# Mutating a minibinder against heme oxygenase

The target is heme oxygenase from Hyphomicrobiales.

Target sequence: MEVEAADTTPAIAMMRAATGEAHRRLEDRLAAVAQLSHPERRAELLQRYAALHIPARAALATELEAVPDLDFPDRCRANLLFPFVGRKPLPPFPRPASRAEALGLLYVLEGSTLGGRYIMRALAEQGIDDPDLAFLDPYGHATGVRWRGFLSVLERETAGDADRIKEATRGAIRGFDHAEQVLCEEEP

Starting binder sequence: GYKSIEAHTKKEAKEAHKELVAEIKKNPGDLMLKEMAEFLQDALDDVDDDDDDDDRELIIYLDFGF

This is the structural model for those sequences.
């Protein structure tokens, strides 16, 4: 038996429910530890990470730069990835129609910092310590605090507002679909 | 692989941590379990050590992945 919450399920719960399968599929297709273990595949994947994160900064800044307590500029990884830009045009990052949708898109990028710490540890166990991979773990010890801070802002901006919860959920769905396309498809 | 944790209180986070420690003993080479356990311990340490209230809110949504 399903018990319906009065008017609002928290945005994070909706976003996780809507994107769990896409997240699992992205990780399976990406196989980041396996690809980053080989220098040629590492170089190719770095170009794809650059193609993901560099356009994301410009696409999200309009909605997110002034959001209180988010500190969006410090969440941008684009500066760590400029050295790896290839010659092809970068695919456009989805443009949010609202602050809530922008937070949903950022959820995908910020959530990847949790996986990045695991990826770095797994590569270190294989004897791989490549400074080109610094973008995977941008926060080090602060990763948990940064993640919980992001969730706090997301809740503040969406709580009790069904339209904003739907907008954030759409952002998360679009974000995972875009990340899979850029990181896993044959050509950007 | 993909792993996730959800907790809403200090008590739930402590219980999740105990389960992770037990699972790590069964799978000592699983680096993701170790990262998850470290994350939970850091979150538990961030709540005031003077607070014995196990029902205190501590929101954890971990979806380790790409």
């Amino acid at each position: 038996m399903e018990v319906e919450a009065a008017d609002t399920t928290p945005a994070i719960a909706m976003m996780r429910a809507a994107t769990g399968e896409a997240h699992r599929r992205l990780e399976d297709r990406l196989a980041a530890v396996a690809q980053l273990s080989h220098p040629e595949r590492r170089a190719e994947l770095l170009q794809r990470y650059a193609a993901l994160h560099i356009p994301a900064r410009a696409a999200l800044a309009t909605e997110l730069e002034a959001v209180p307590d988010l500190d969006f500029p410090d969440r941008c990884r684009a500066n760590l990835l400029f050295p790896f830009v290839g010659r092809k045009p970068l695919p456009p990052f989805p443009r949010p129609a609202s602050r809530a949708e922008a937070l949903g898109l950022l959820y995908v990028l910020e959530g990847s910092t949790l996986g990045g710490r695991y990826i770095m540890r797994a590569l270190a166990e294989q004897g791989i310590d490549d400074p080109d991979l610094a973008f995977l773990d941008p926060y080090g010890h602060a990763t948990g605090v940064r993640w919980r801070g992001f969730l706090s802002v997301l809740e503040r901006e969406t709580a009790g507002d069904a339209d904003r919860i739907k907008e954030a959920t759409r952002g998360a769905i679009r974000g995972f679909d875009h990340a899979e396309q850029v990181l896993c498809e044959e050509e950007p | 692989g993909y792993k996730s944790i959800e907790a809403h209180t200090k008590k739930e986070a402590k219980e999740a941590h105990k389960e992770l420690v037990a699972e790590i003993k069964k799978n000592p080479g699983d680096l993701m379990l170790k990262e998850m356990a470290e994350f939970l311990q850091d979150a538990l340490d961030d709540v005031d050590d003077d607070d014995d209230d196990d029902d205190r809110e501590l929101i954890i949504y971990l979806d380790f992945g790409f």

All structures here are computed models, so every effect on binding is a prediction rather than a measurement.

## Mutant 1

Problem: The starting binder, the first baseline, has no reliable placement on the target, so its contacts are unknown. What does changing Leu31 to Gln, in its second helix, do?

Solution: The mutation is predicted to destabilize the complex and is dropped. The placement stays uncertain, so no contact explains the result.

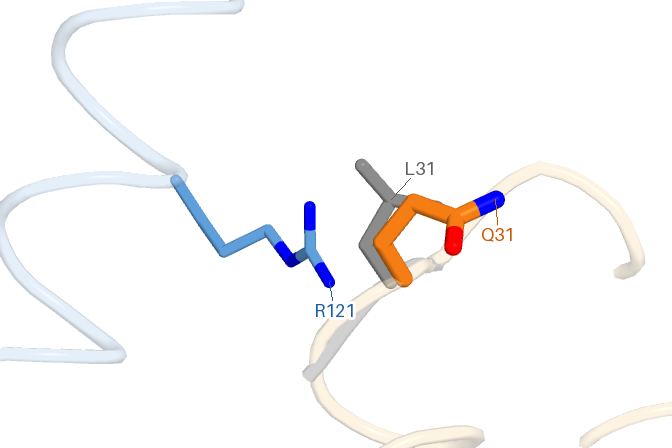
Leu31 to Gln near target Arg121, with the old binder overlaid on the new pose, the old side chain gray, the new one orange and the target blue. Only one of the repeated predictions is pictured each time, with dashes for its possible hydrogen bonds; the text goes by what most predictions agree on, which may be fewer bonds.

## Mutant 2

Problem: The binder takes Leu31 to Ala, Asp63 to Glu in its second strand, and Phe66 to Leu at its tail, all at positions without known partners. How does it fare?

Solution: This is a predicted loss, and the baseline stands. The model remains unsettled, and the three effects cannot be separated.

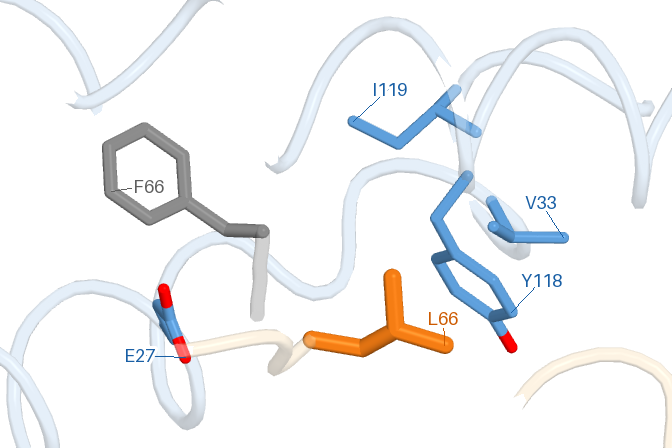
Phe66 to Leu near target Glu27, Val33, Tyr118 and Ile119, with the old binder overlaid on the new pose.

## Mutant 3

Problem: Binder Leu31 still has no defined contacts. What follows from Leu31 to Tyr, which adds an aromatic ring?

Solution: Tyrosine is also predicted to destabilize the complex, so leucine stays. There is no dependable pose from which to read a reason.

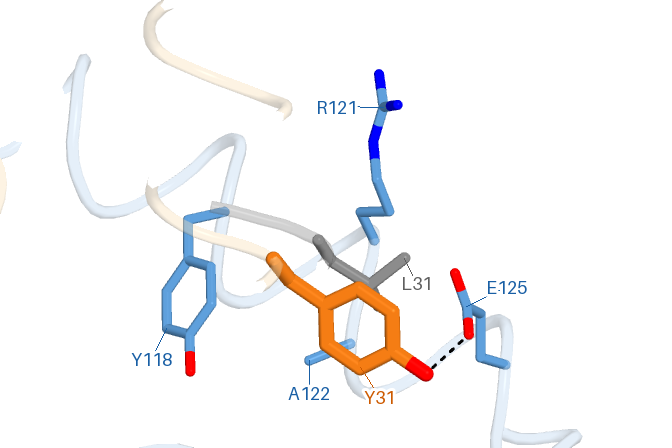
Leu31 to Tyr beside target Tyr118, Arg121, Ala122 and Glu125.

## Mutant 4

Problem: Phe39 to Ser removes a ring, with no established partners, from the binder's second helix. Does it matter?

Solution: Predicted stability is about the same, and Phe39 is retained. Neither version docks convincingly, so this says little about the ring's value in a formed interface.

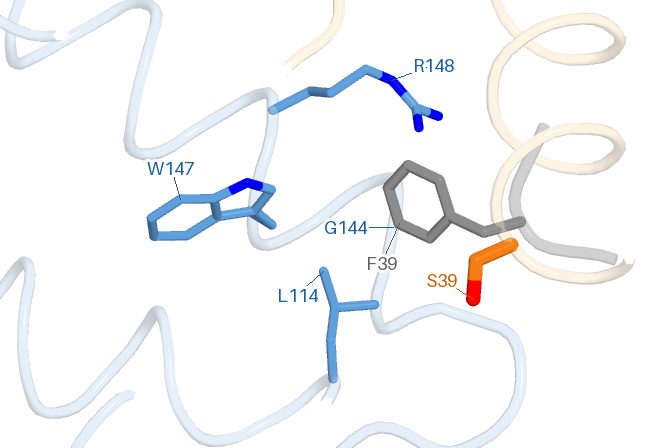
Phe39 to Ser beside target Leu114, Gly144, Trp147 and Arg148.

## Mutant 5

Problem: Glu35 to Val replaces an acid in the binder's second helix, its contacts likewise undefined, with a small hydrophobic residue. What happens?

Solution: The mutation is predicted to stabilize the complex, and this mutant becomes the baseline. The binder now has a defined pose, with Val35 against target Tyr118 and Arg121. Valine probably suits the tyrosine ring and the arginine's hydrocarbon stem better than glutamate, whose charge is costly to shield from water.

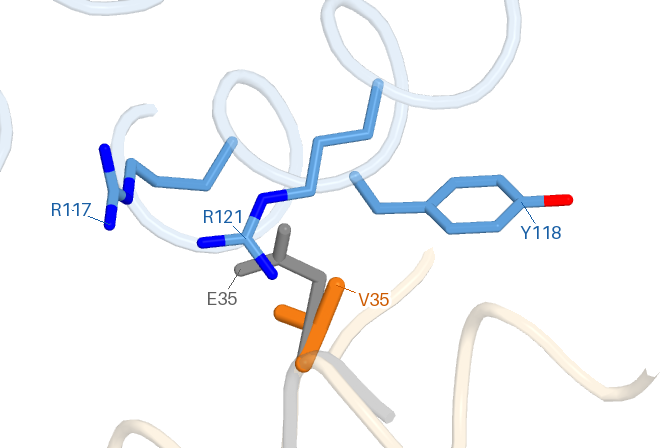
Glu35 to Val beside target Arg117, Tyr118 and Arg121.

## Mutant 6

Problem: Binder His8, in a loop, has no lasting target contact, while Leu31 rests on target Tyr118, Arg121, Ala122 and Glu125. Binder Tyr61, in the second strand, meets target Ile12, Arg16 and Leu151 and has a backbone hydrogen bond with Trp147. What do His8 to Arg, Leu31 to Tyr and Tyr61 to Trp do together?

Solution: They bring a large predicted loss and are discarded. The defined pose disappears. Bulkier residues at 31 and 61 may crowd occupied surfaces, though no single mutation can be blamed.

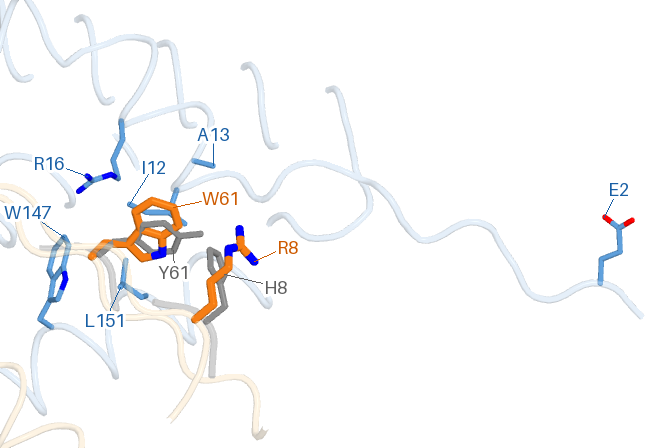
Tyr61 to Trp and His8 to Arg, with target residues including Ile12, Arg16, Trp147 and Leu151.

## Mutant 7

Problem: Binder Ile5, in the first strand, grazes target Arg16. Ala43 in the binder's second helix lies against target Arg148, and Gly65 in its tail brushes target His23, Glu27 and Gly115. What comes of Ile5 to Tyr, Ala43 to Trp and Gly65 to Lys?

Solution: The set is predicted to destabilize the complex and is not kept. Tyr5 finds no stable partner, Trp43 stays on target Arg148, and Lys65 meets target Glu27, Tyr118 and Ile119, with a backbone hydrogen bond to Glu27.

The binder also shifts. Its Asp42 gains a salt bridge to target Arg117, among other new contacts, but its Phe39 leaves that arginine, and its Tyr61 loses target Leu151 and the bond to Trp147. The added bulk may displace contacts worth more than those it creates.

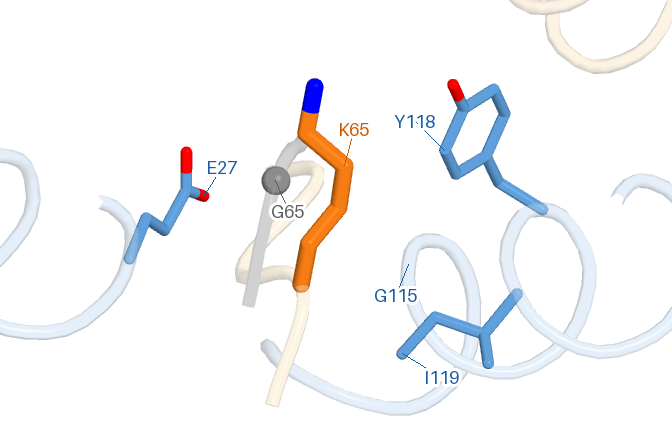
Gly65 to Lys beside target Glu27, Gly115, Tyr118 and Ile119.

## Mutant 8

Problem: Ala7, in the binder's first strand, makes no persistent contact with the target. What is the effect of Ala7 to Asn?

Solution: The result is a predicted loss, so alanine remains. Asn7 has no steady partner either, although binder Ser4 gains a hydrogen bond to target Arg16 and binder Asp63 reaches target His23. These contacts do not explain the loss.

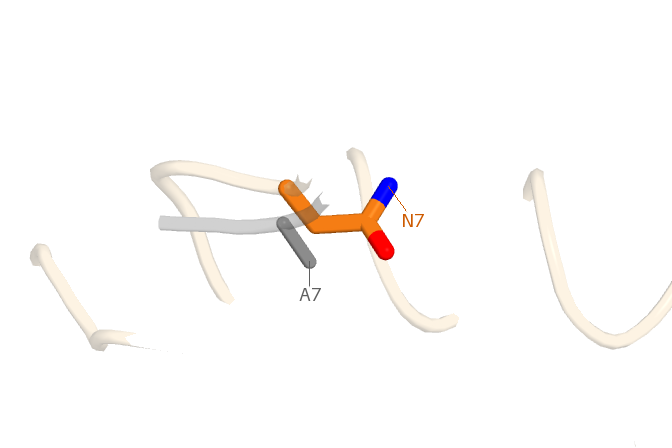
Ala7 to Asn, with no target residue near enough to show.

## Mutant 9

Problem: Binder Phe39 covers target Leu114, Arg117, Thr143 and Gly144. In the binder's second strand, Tyr61 engages target Ile12, Arg16, Trp147 and Leu151, and Phe64 touches target Leu114. How do Phe39 to Lys, Tyr61 to Phe and Phe64 to Leu perform?

Solution: They are predicted to destabilize the complex severely, and the baseline holds. The binder can no longer be placed reliably. Trading a packed ring for a positive charge near target Arg117 is a plausible cause, but the other mutations may contribute.

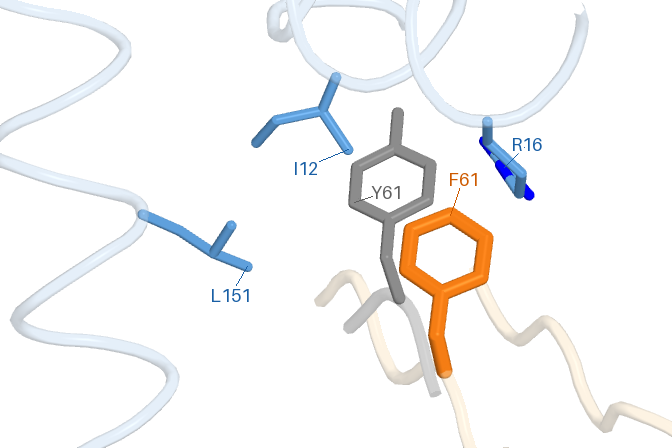
Tyr61 to Phe beside target Ile12, Arg16 and Leu151.

## Mutant 10

Problem: Binder Leu31 sits on target Tyr118, Arg121, Ala122 and Glu125, its helix neighbor Met32 on target Tyr118, and binder Phe64 on target Leu114. What results from Leu31 to Ile, Met32 to Tyr and Phe64 to Ile?

Solution: A predicted gain carries all three into the baseline. Each new residue keeps its predecessor's partners. Elsewhere, binder Asp42 forms a salt bridge with target Arg148, while binder Leu62 leaves target Leu114. The new shapes may seat the helix better, but this mutant alone cannot assign credit.

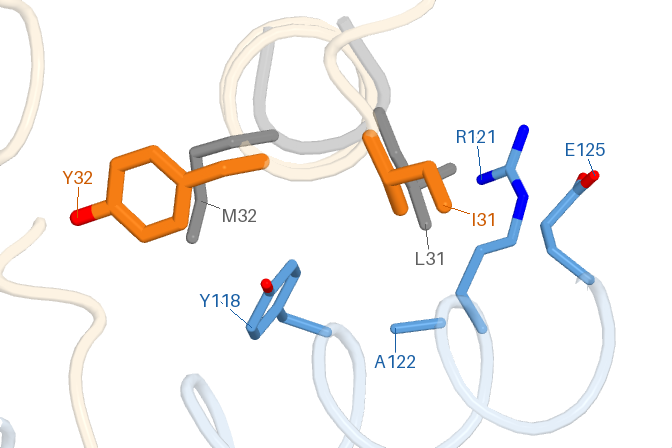
Leu31 to Ile and Met32 to Tyr beside target Tyr118, Arg121, Ala122 and Glu125.

## Mutant 11

Problem: Binder Tyr32 now leans on target Tyr118. What does the reversal, Tyr32 to Met, do?

Solution: Restoring methionine is predicted to stabilize the complex, and it is adopted. Met32 touches the same ring, perhaps fitting it more easily with a flexible chain. The previous gain therefore appears to come from Ile31, Ile64 or both.

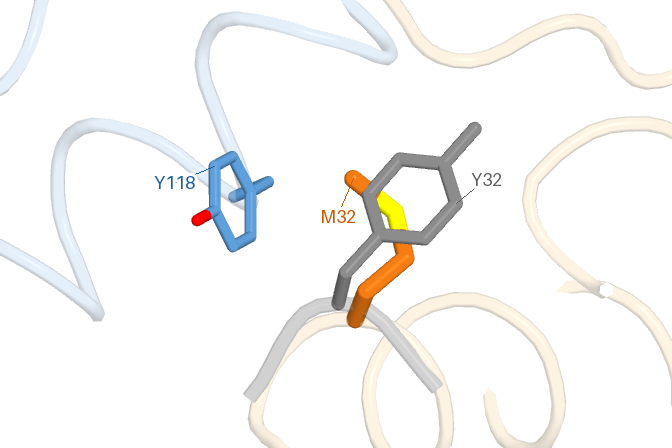
Tyr32 to Met beside target Tyr118.

## Mutant 12

Problem: Binder Phe39 spans target Leu114, Arg117, Thr143 and Gly144. How does Phe39 to Leu compare?

Solution: Leucine gives a predicted loss and is rejected. It keeps target Leu114 and Thr143 but misses Arg117 and Gly144, suggesting that in this pose the ring's breadth matters as well as its hydrophobicity.

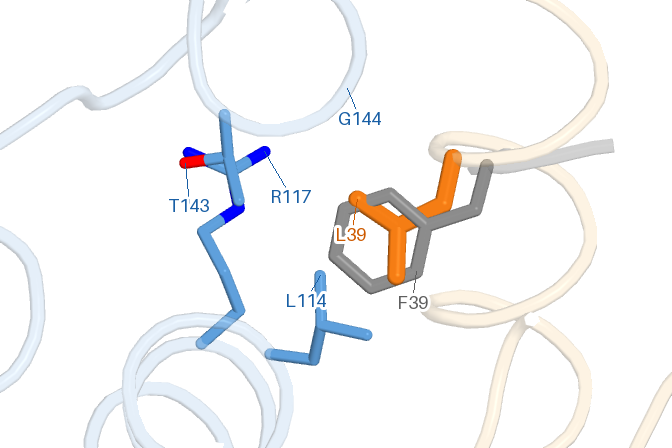
Phe39 to Leu beside target Leu114, Arg117, Thr143 and Gly144.

## Mutant 13

Problem: Gly1, at the binder's amino terminus, has no regular target partner. What does Gly1 to Arg change?

Solution: The predicted effect is essentially neutral, and the baseline keeps glycine. Arg1 does not engage the target consistently either, which may be why. Binder Lys3 picks up target Glu27 without evident benefit.

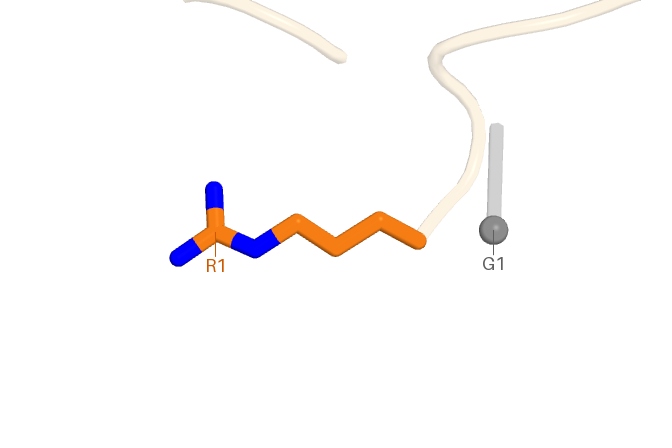
Gly1 to Arg, with no target residue within drawing range.

## Mutant 14

Problem: Binder Ile31 contacts target Tyr118, Arg121, Ala122 and Glu125, and binder Tyr61 contacts target Ile12, Arg16, Trp147 and Leu151. Binder Phe66 nestles among target Leu26, Leu30, Val108, Ser112, Phe176 and Leu183. What follows from Ile31 to Met, Tyr61 to Leu and Phe66 to Met?

Solution: The predicted loss is large, and none is kept. Met31 misses target Ala122, Leu61 only skims target Arg16 and Trp147, and Met66 retains just target Leu26 and Ser112. The bridge from binder Asp42 to target Arg148 also breaks. Removing the rings probably leaves hydrophobic surfaces underfilled, although each mutation's share is unknown.

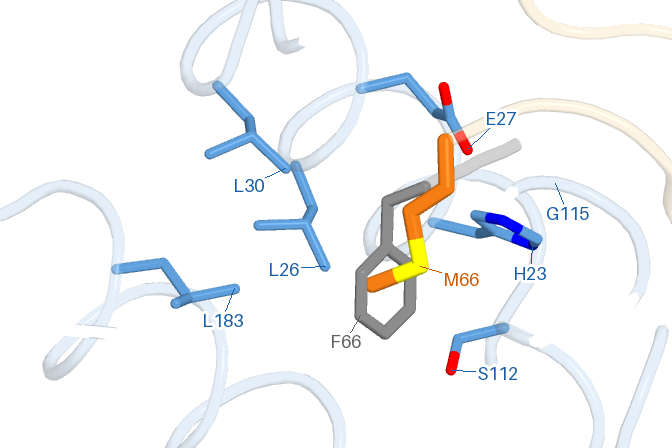
Phe66 to Met, with target residues including Leu26, Leu30, Ser112 and Leu183.

## Mutant 15

Problem: Binder Ile5 lightly touches target Arg16. Binder Ile31 and Met32 share target Tyr118, with Ile31 also reaching target Arg121, Ala122 and Glu125. What do Ile5 to Gln, Ile31 to Met and Met32 to Lys do?

Solution: Together they are predicted to destabilize the complex greatly, leaving the baseline in place. Gln5 still grazes target Arg16, and Lys32 keeps target Tyr118 while adding a salt bridge to Glu27. However, Met31 loses target Ala122, binder Val35 trades target Arg121 for Arg117, and binder Asp42 loses its bridge to target Arg148. The parallels with mutant 14 make Met31 a suspect, though it is never tested alone.

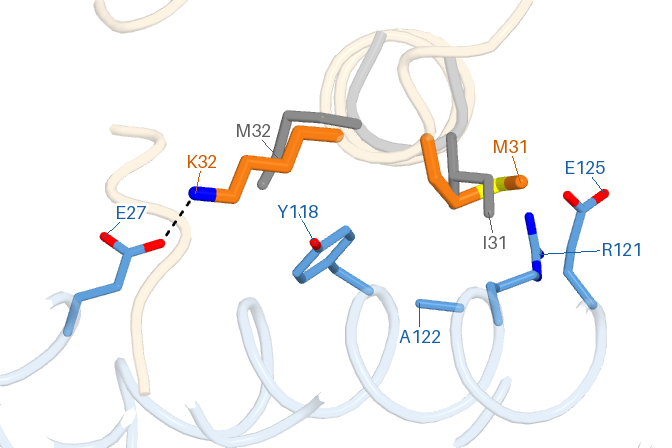
Ile31 to Met and Met32 to Lys beside target Glu27, Tyr118, Arg121, Ala122 and Glu125.

## Mutant 16

Problem: Binder Ile5 has only a glancing contact with target Arg16. What is the effect of Ile5 to Leu?

Solution: The swap is a predicted gain and is kept. Leu5 touches target Arg16 just as lightly, so the contacts offer no explanation.

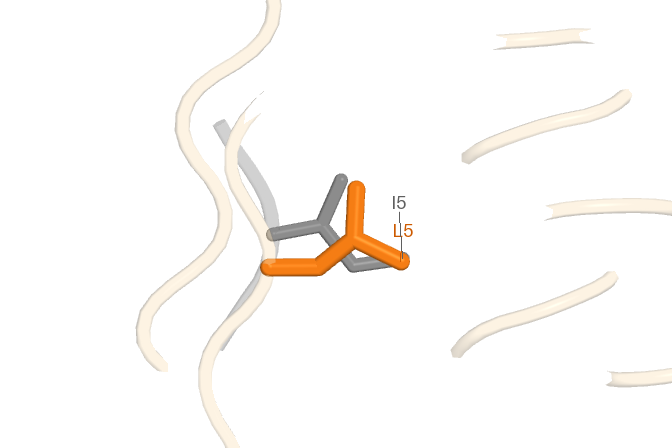
Ile5 to Leu, with no target residue close enough to appear.

## What the target favors

Mutant 16 is the best design overall, with a large predicted gain over the start and a confidently modeled interface. It carries Ile5 to Leu, Leu31 to Ile, Glu35 to Val and Phe64 to Ile.

Final binder sequence: GYKSLEAHTKKEAKEAHKELVAEIKKNPGDIMLKVMAEFLQDALDDVDDDDDDDDRELIIYLDIGF

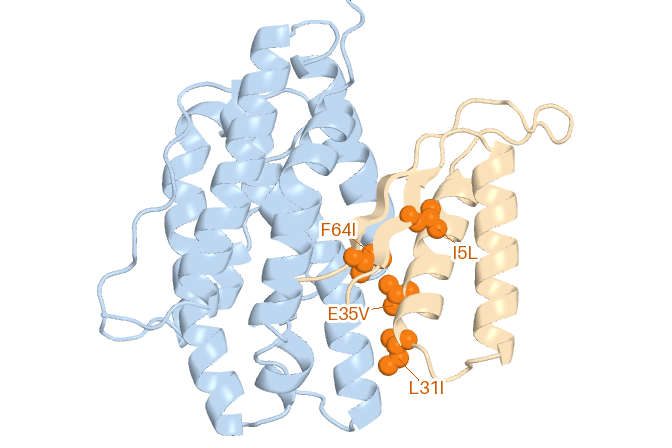
The final complex, with the target pale blue, the binder pale orange and side chains that differ from the start as orange spheres.

On the binder's second helix, the predictions favor nonpolar, nonaromatic Ile31, Met32 and Val35 over the patch around target Tyr118 and Arg121. They favor aromatic residues on the other packing surfaces: binder Phe39 across target Leu114 and Gly144, Tyr61 against target Ile12 and Leu151, and Phe66 in the target pocket lined by Leu26, Val108 and Phe176. Only the first of these rings is tested alone. Binder Ile64 adds packing on target Leu114, and leucine is preferred to isoleucine at binder position 5.

Acidic binder residues complement the target's arginines in the final model: Glu6 and Asp63 pair with Arg16, Glu38 with Arg121, and Asp42 and Asp46 with Arg148. Backbone hydrogen bonds link binder Gly65 and Phe66 to target His23 and Glu27, respectively.

The predictions argue against glutamate at binder position 35, tyrosine at 32, leucine at 39 and asparagine at 7. Less directly, the combined mutants warn against methionine at 31, replacing the rings at 61 and 66, and adding bulk at 43 and 65. In these models, a new salt bridge does not make up for disturbed packing.